Reading an antibody interface on a Pseudomonas regulator

The starting design is an antibody Fv modelled against a helix-turn-helix transcriptional regulator from Pseudomonas, possibly a single domain of it. All structures and outcomes here come from computation, with nothing measured in a laboratory.

Target sequence: MVLLPGLSKPRRNRLAKAKALSEKELEVLRWARAGKTVWEISVIREVSQATVKHHLRNIYHKLGVSNRAHAVGEAVSRGLV

Starting design: VH: EVQLVESGGGLVQPGGSLRLSCAASGFTFSTPNFHWVRQAPGKGLEWVASIFGRDGYISYADSVKGRFTISADTSKNTAYLQMNSLRAEDTAVYYCARLQVSISSDPSILALSIRFYWGQGTLVTVSS VL: DIQMTQSPSSLSASVGDRVTITCRASQSIEGHLAWYQQKPGKAPKLLIYSASILASGVPSRFSGSRSGTDFTLTISSLQPEDFATYYCQQLYHDRWTFGQGTKVEIK

The two are predicted to dock like this:
Amino acid sequence: MVLLPGLSKPRRNRLAKAKALSEKELEVLRWARAGKTVWEISVIREVSQATVKHHLRNIYHKLGVSNRAHAVGEAVSRGLV
Amino acid sequence: EVQLVESGGGLVQPGGSLRLSCAASGFTFSTPNFHWVRQAPGKGLEWVASIFGRDGYISYADSVKGRFTISADTSKNTAYLQMNSLRAEDTAVYYCARLQVSISSDPSILALSIRFYWGQGTLVTVSS
Amino acid sequence: DIQMTQSPSSLSASVGDRVTITCRASQSIEGHLAWYQQKPGKAPKLLIYSASILASGVPSRFSGSRSGTDFTLTISSLQPEDFATYYCQQLYHDRWTFGQGTKVEIK
Repeated sequence: MVLLPGLSKPRRNRLAKAKALSEKELEVLRWARAGKTVWEISVIREVSQATVKHHLRNIYHKLGVSNRAHAVGEAVSRGLV
Repeated sequence: EVQLVESGGGLVQPGGSLRLSCAASGFTFSTPNFHWVRQAPGKGLEWVASIFGRDGYISYADSVKGRFTISADTSKNTAYLQMNSLRAEDTAVYYCARLQVSISSDPSILALSIRFYWGQGTLVTVSS
Repeated sequence: DIQMTQSPSSLSASVGDRVTITCRASQSIEGHLAWYQQKPGKAPKLLIYSASILASGVPSRFSGSRSGTDFTLTISSLQPEDFATYYCQQLYHDRWTFGQGTKVEIK
């Protein structure tokens, strides 16, 4: 299902990609890019590690990747972070 | 200076109840993020319960699940541990703890300072 | 639950000695390991998190390392204020578990 064709412009792509990745997911990804552990991210976000792991799993699914290094690389290449 | 002060400990008979408080000062919080850790006399540290702020997640050690309830009241800057059906093995000093992170004000630098604040502890003695 | 096994349970050392304490996790916790110092009658103090990162204000004589599920706390040159009990803690699951502790005593 192509839900966001009209939001494909480079800068509007970031807004559309922000809706595809939630604001919480984008924040988690930015800290992951900075090399922070799940625990460090949980302290920063004031959430459980279970919640951070949930966000990472959703990010991997949405980006079509299977691990953190690929998720960071893919997000950078798409201009999400 | 951030401080955590526990209160509410004391002597109680098996099967009894006690409510511990952890009052925070030197900062205010809009979300809870508190942990209870206990230490029996002469023994090591044992995690008891955690309450996380933004996700509302609560977790308990198996040894206290169903008997203890962790909560927080942000308007009073205080966390609580309600302890019911107390047993002799619950005898311990109970600490509350809070993790705090500081992030650099320079957005181009992702420097973190993590501090783990602990209270002084409050003694709970369960004996007949 | 993830069990954390510390060794030794106690040791005697002199000022200036190099002290090594180990902690083994019962399963992979990646690098999610903290070390604490506790003095009698006091609350624990965080020394190291994420296996090797020094907490704010902790002297550089403290260091941590990891090899698989084995973790090591090292004090390169023991000082009088370092006589205490040390605990490891896994931070991989929200259900925290601690090692049983290692008491470092004056020889």

Numbering runs sequentially along each chain. Binder residues are marked heavy or light, and all others belong to the target.

Heavy CDR-H3 lays hydrophobic side chains over the target's helical Trp31, Trp39, Val43 and Ile44. Heavy CDR-H2 follows the loop from Glu46 to Ser48, while the light chain flanks Trp39 and hydrogen-bonds to Gln49, Ala50 and Lys53. Each trial makes swaps in the parent, the best design so far, and is compared with it.

Heavy Tyr57 rests on Ser48, and light Tyr49 on Trp39 and Glu40. What do heavy Y57G and light Y49F do? Predicted binding hardly changes, so the parent stays. Glycine loses its contact and phenylalanine keeps both, suggesting that neither the heavy ring nor the light hydroxyl is essential.

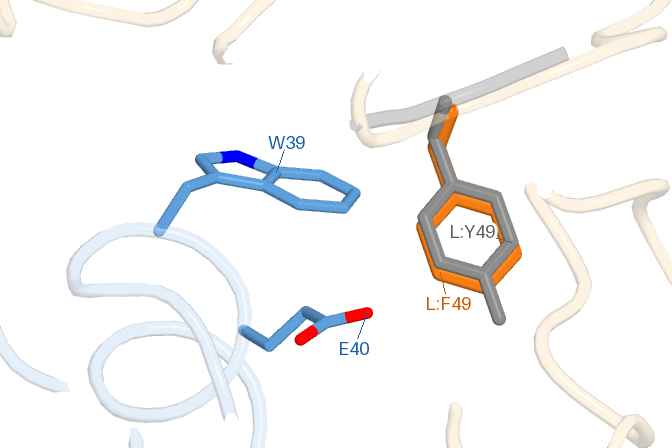
Light Y49F beside Trp39 and Glu40, with the old side chain gray, the new one orange and target residues blue. Dashes in these pictures mark polar contacts in a single prediction; the text follows the consensus of the predictions, so the two can differ.

Heavy Phe52 covers Val47 and Ser48, while light Leu91 meets Trp39 and bonds through its backbone to Gln49. How do heavy F52I and light L91S fare? The variant is a poorer predicted binder and is dropped. It cannot be placed reliably on the target. Both swaps shrink side chains that cover the target, so either could be responsible.

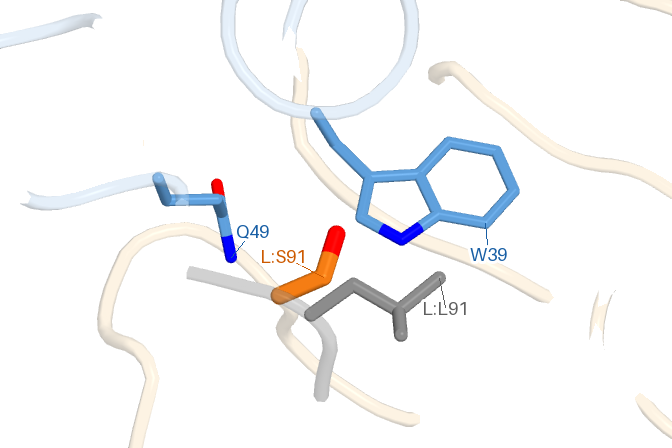
Light L91S with Trp39 and Gln49.

Heavy Leu99 touches Trp39 and Val43, and light His32 touches Thr37 and Trp39. What follows from heavy L99S with light H32E? The predicted effect is positive, and this becomes the parent. Serine retains only Val43, but glutamate hydrogen-bonds to Thr37 and the backbone of Val38 and Trp39. A carboxylate suits the exposed amides at the start of a helix, a plausible explanation, though neither swap is tested alone.

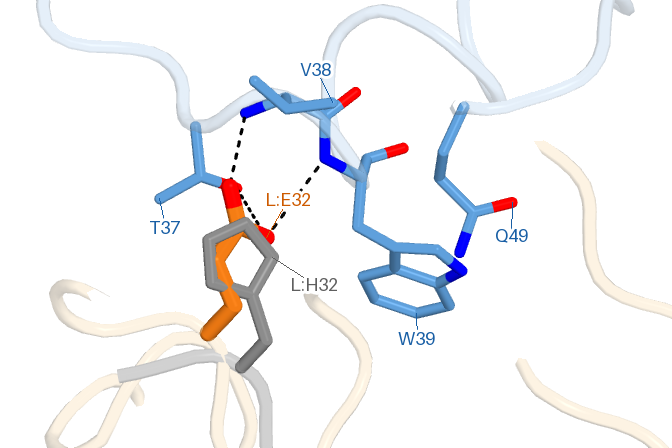
Light H32E with Thr37, Val38, Trp39 and Gln49.

Heavy Ser99 now sits against Val43, and heavy Ser108 has no lasting contact. Do heavy S99G and S108I matter? The prediction stays level, and the parent stands. Glycine grazes Val43, isoleucine finds no partner, and heavy Phe116 reaches Trp39. Hydrophobic bulk presumably offers little where it meets nothing.

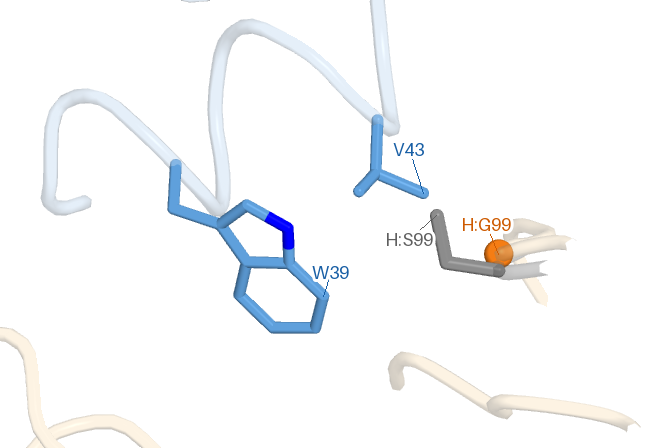
Heavy S99G near Trp39 and Val43.

What about heavy S99Y, L110I and I114R together with light D94Y? In the parent, heavy Ser99 touches Val43, heavy Leu110 has no steady partner, heavy Ile114 lies on Trp39, Glu40 and Val43, and light Asp94 brushes Gln49 and Ala50. The result is a large predicted loss, and the swaps are discarded. No dependable pose emerges. Crowding a largely hydrophobic patch with tyrosine and arginine is one possible cause.

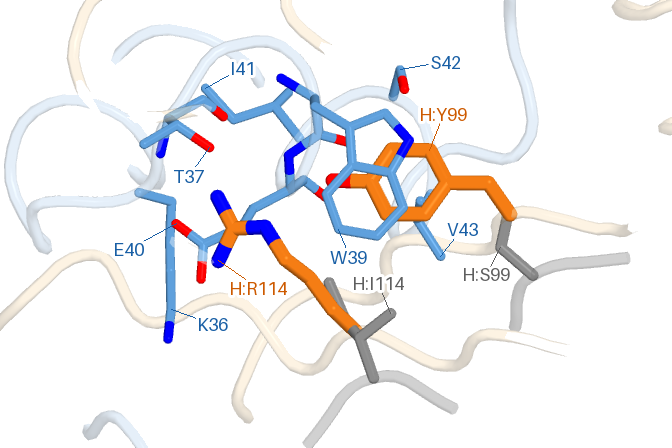
Heavy I114R and S99Y near Trp39, Glu40, Ser42 and Val43, with the variant laid onto the parent's pose.

Heavy Ser30 and Thr31 skim Glu46, heavy Ser99 meets Val43, and light Ser50 hydrogen-bonds to Thr37 and Glu40. Where do heavy S30G, T31L and S99N plus light S50N lead? Predicted binding is about the same, and none is kept. The light asparagine bonds only to Glu40, while the heavy one still meets Val43. Small gains and losses elsewhere may cancel.

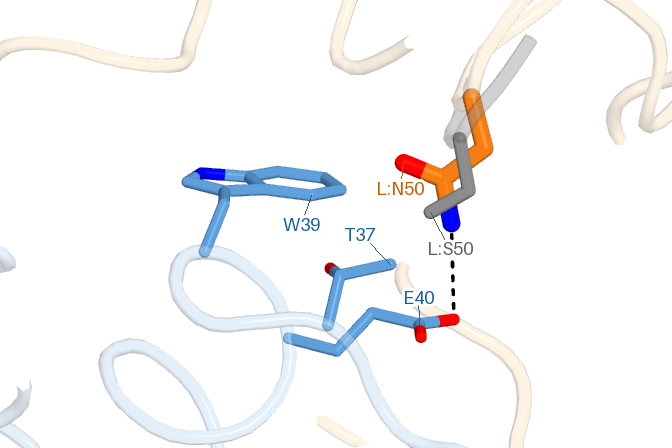
Light S50N with Thr37, Trp39 and Glu40.

Heavy Phe29 makes no steady contact, heavy Thr31 skims Glu46, heavy Val101 touches Val43 and Ile44, and light Tyr92 bonds through its backbone to Lys53. What comes of heavy F29S, T31K and V101A with light Y92L? They are predicted to stabilize the complex, and all four carry forward. Serine hydrogen-bonds to Glu46, lysine only grazes it, and alanine keeps both hydrophobic partners. Leucine holds the backbone bond and adds Val38, while light His93 gains a bond to Lys53. The benefit may be spread across these additions.

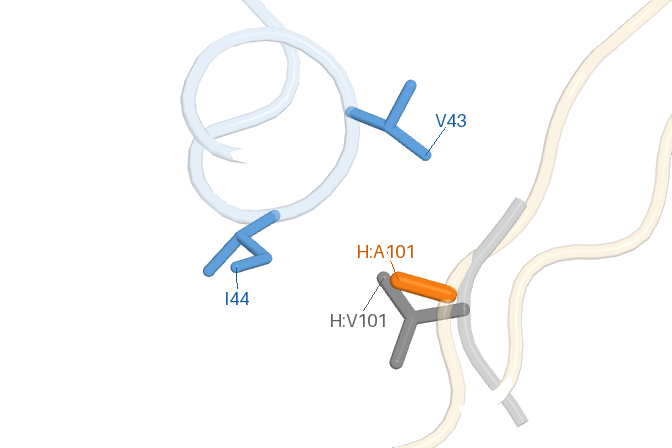
Heavy V101A against Val43 and Ile44.

Heavy Leu112 lies along Lys36, Glu40 and Ile44, and light Leu91 still meets Trp39 and Gln49. How does the complex respond to heavy L112D and light L91Y? The predicted effect is negative, so the parent remains. Tyrosine preserves the leucine's contacts, but aspartate loses all of its own. A short acid near Glu40 and Ile44 seems the likelier culprit.

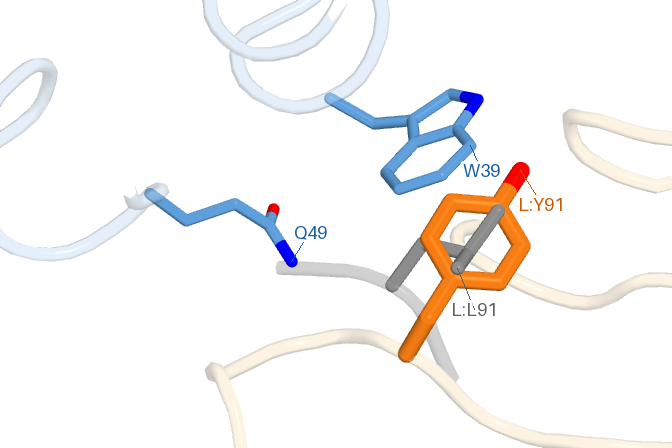
Light L91Y with Trp39 and Gln49.

Heavy Leu110 just reaches Ala34, and light Tyr49 leans on Trp39 and Glu40. What happens with heavy L110F and light Y49Q? The pair is predicted to impair binding and is set aside. Phenylalanine finds Trp31 and glutamine hydrogen-bonds to Glu40, but the ring against Trp39 is gone, as is light Ser50's bond to Thr37. The new contacts may not repay those losses.

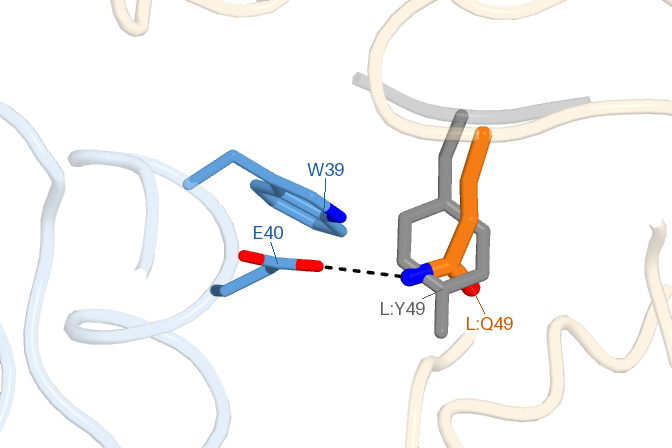
Light Y49Q beside Trp39 and Glu40.

What if heavy S29R, A101K and I114R accompany light E32A? Heavy Ser29 bonds to Glu46, heavy Ala101 and Ile114 cover the patch around Val43, and light Glu32 holds Thr37 through Trp39. This is a far poorer predicted binder, and it goes no further. The pose shifts, and although the lysine and heavy Arg114 find backbone partners, the Glu46 bond and the glutamate's network vanish. Losing those bonds while adding charge to a hydrophobic patch could explain the drop.

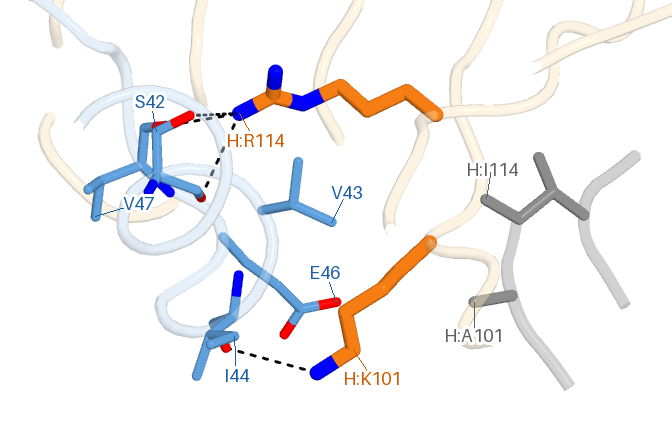
Heavy I114R and A101K near Ser42, Val43, Ile44, Glu46 and Val47, with the parent laid onto the variant's pose.

Heavy Tyr57 touches Ser48 and Ala50, and heavy Ile103 touches Trp31 and Ile44. Do heavy Y57T and I103V change anything? Little moves in the prediction, and the parent is retained. Threonine keeps Ser48 and valine keeps Trp31, so the forfeited contacts appear dispensable.

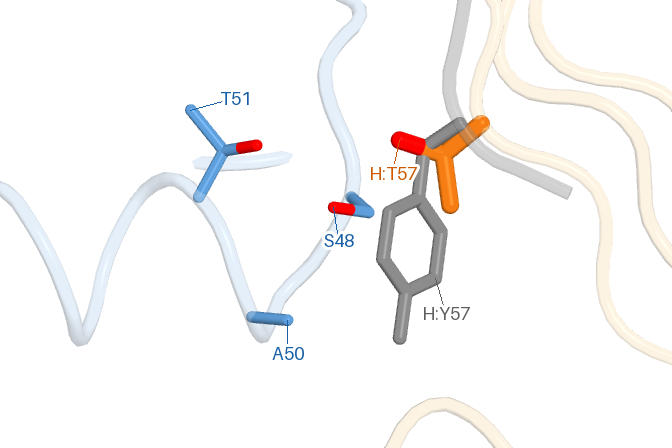
Heavy Y57T with Ser48, Ala50 and Thr51.

Heavy Ser29 bonds to Glu46, while heavy Asp55 touches Val47 and hydrogen-bonds to Ser48 and Thr51. What is the effect of heavy S29G and D55I? They are predicted to destabilize the complex severely and are not kept. The binder adopts a different pose, with isoleucine on Trp39, Glu40, Val43 and Ile44. Neither new side chain can hydrogen-bond, which probably releases the target's loop.

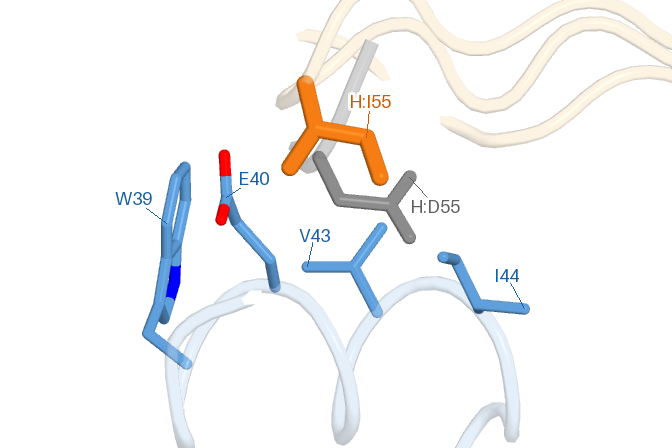
Heavy D55I with Trp39, Glu40, Val43 and Ile44, with the parent laid onto the variant's pose.

How do heavy D55S, Y57V and S99E combine with light Y49G? Heavy Asp55 and Tyr57 both meet Ser48, heavy Ser99 meets Val43, and light Tyr49 covers Trp39 and Glu40. A large predicted loss leaves the parent in place. Serine makes none of the aspartate's hydrogen bonds, valine only grazes Ser48, glutamate lies against Trp39 and Val43, and glycine loses contact. Light Ser50's bonds also disappear, so both chains seem to loosen.

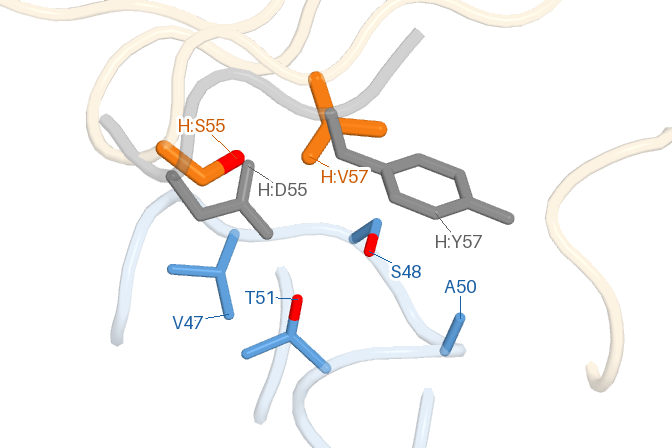
Heavy D55S and Y57V with Val47, Ser48, Ala50 and Thr51.

Heavy Arg54 forms a salt bridge with Glu46 and touches Val47, but lies near the like-charged Arg45. What does heavy R54H do alongside heavy S99V, at the serine facing Val43? Predicted binding holds steady, and the parent is unchanged. Histidine rests on Glu46, and valine meets Trp39 and Val43. Relief from repulsion or the extra packing may offset the lost salt bridge.

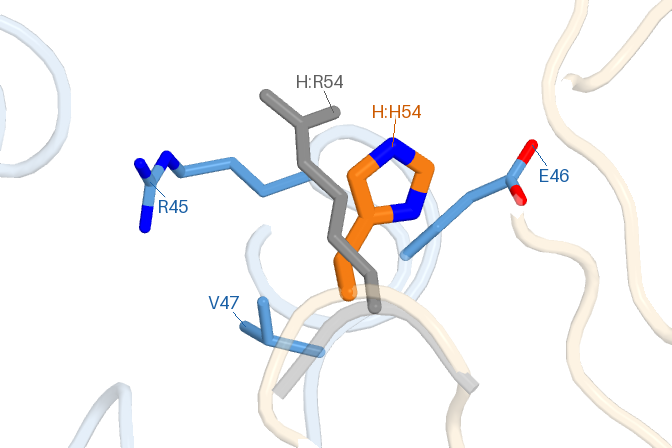
Heavy R54H with Arg45, Glu46 and Val47.

With heavy Ser99 on Val43 and light Leu91 on Trp39 and Gln49, what do heavy S99N and light L91R bring? There is no clear predicted difference, and neither is adopted. Both keep the old contacts. Arginine's long side chain can lie along a tryptophan ring, so size may matter more here than charge.

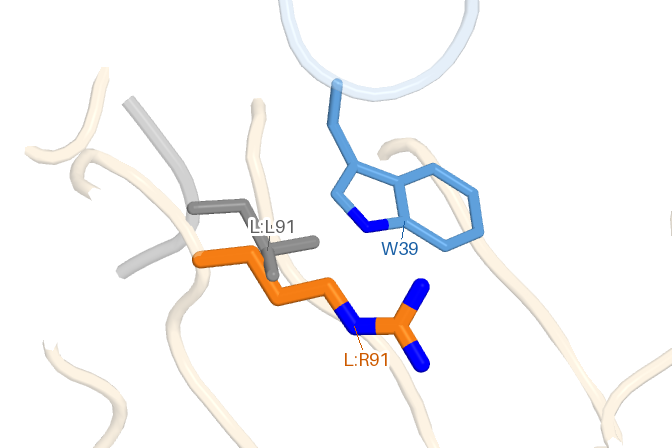
Light L91R against Trp39.

Heavy Ile103 contacts Trp31 and Ile44, and light His93 hydrogen-bonds to Lys53. How do heavy I103L and light H93Q compare? They roughly match the parent in predicted binding and do not replace it. Leucine loses steady contact, and glutamine merely brushes Gln49 and Lys53. Both sites seem forgiving, although heavy Asn33 and Arg54 gain contacts with Glu46 that could compensate.

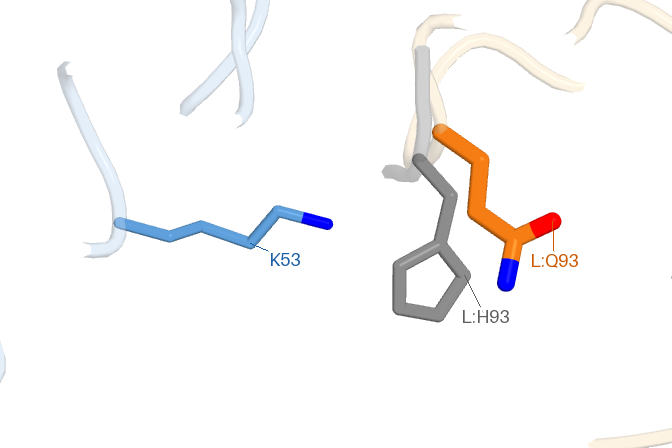
Light H93Q near Lys53.

Heavy Phe52 covers Val47 and Ser48, while light Leu92 touches Val38 and bonds to Lys53. What results from heavy F52Y and light L92G? The predicted effect is neutral, so the parent continues. Tyrosine covers the same residues, and glycine gives up Val38 but keeps the backbone bond. The ring and that bond may be what count.

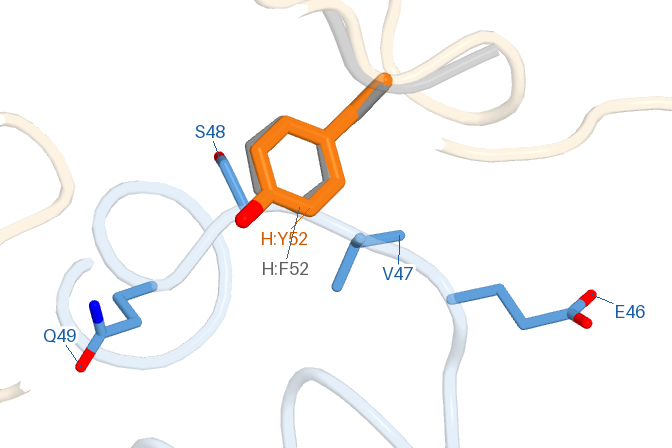
Heavy F52Y with Glu46, Val47, Ser48 and Gln49.

Heavy Pro32 has no steady contact, and heavy Tyr57 touches Ser48 and Ala50. What do heavy P32G and Y57V yield? This is a predicted gain, and both swaps are kept. Glycine grazes Glu46, valine retains Ser48, and heavy Asn33 and Arg54 add contacts with Glu46. Glycine may let CDR-H1 relax, but those additions also appear in trials without a gain, so the contacts leave the cause unsettled.

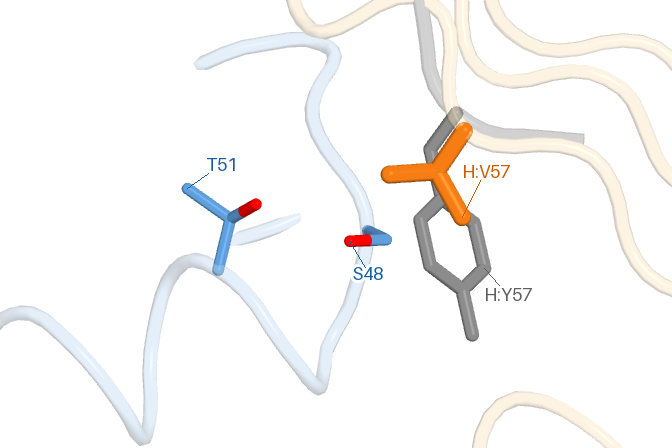
Heavy Y57V with Ser48 and Thr51, with the parent laid onto the variant's pose.

That design is the best overall, carrying heavy F29S, T31K, P32G, Y57V, L99S and V101A with light H32E and Y92L. It is a far better predicted binder than the start, with moderate confidence in its modelled interface.

Final design: VH: EVQLVESGGGLVQPGGSLRLSCAASGFTSSKGNFHWVRQAPGKGLEWVASIFGRDGVISYADSVKGRFTISADTSKNTAYLQMNSLRAEDTAVYYCARSQASISSDPSILALSIRFYWGQGTLVTVSS VL: DIQMTQSPSSLSASVGDRVTITCRASQSIEGELAWYQQKPGKAPKLLIYSASILASGVPSRFSGSRSGTDFTLTISSLQPEDFATYYCQQLLHDRWTFGQGTKVEIK

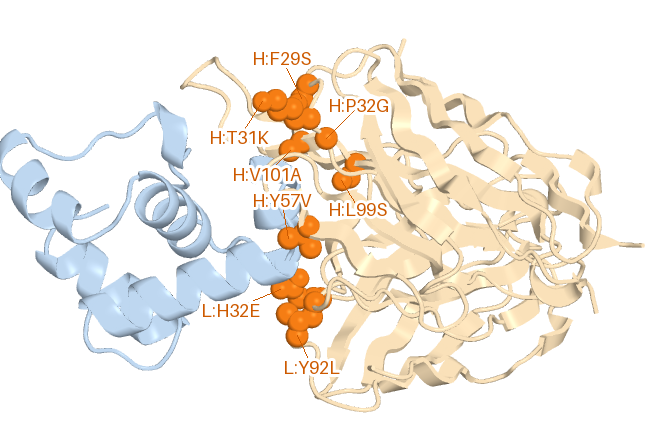
The final complex, with the target pale blue, the binder pale orange and side chains that differ from the start as orange spheres.

Because swaps come in groups, the lessons for single positions are inferences. The predictions favor polar anchors around a hydrophobic center: light Glu32 at Thr37 through Trp39, heavy Asp55 at Ser48 and Thr51, and heavy Ser29 at Glu46. Between them, they favor hydrophobic heavy Ala101, Leu112 and Ile114 over the Trp39, Val43 and Ile44 patch, a ring at heavy 52 over Val47, and a ring at light 49 and a sizeable side chain at light 91 against Trp39.

Heavy 57 appears tolerant, and heavy 99 accepts several small, uncharged residues. The predictions argue against stripping the polar anchors, removing those rings, or putting charge at heavy 99, 101, 112 or 114.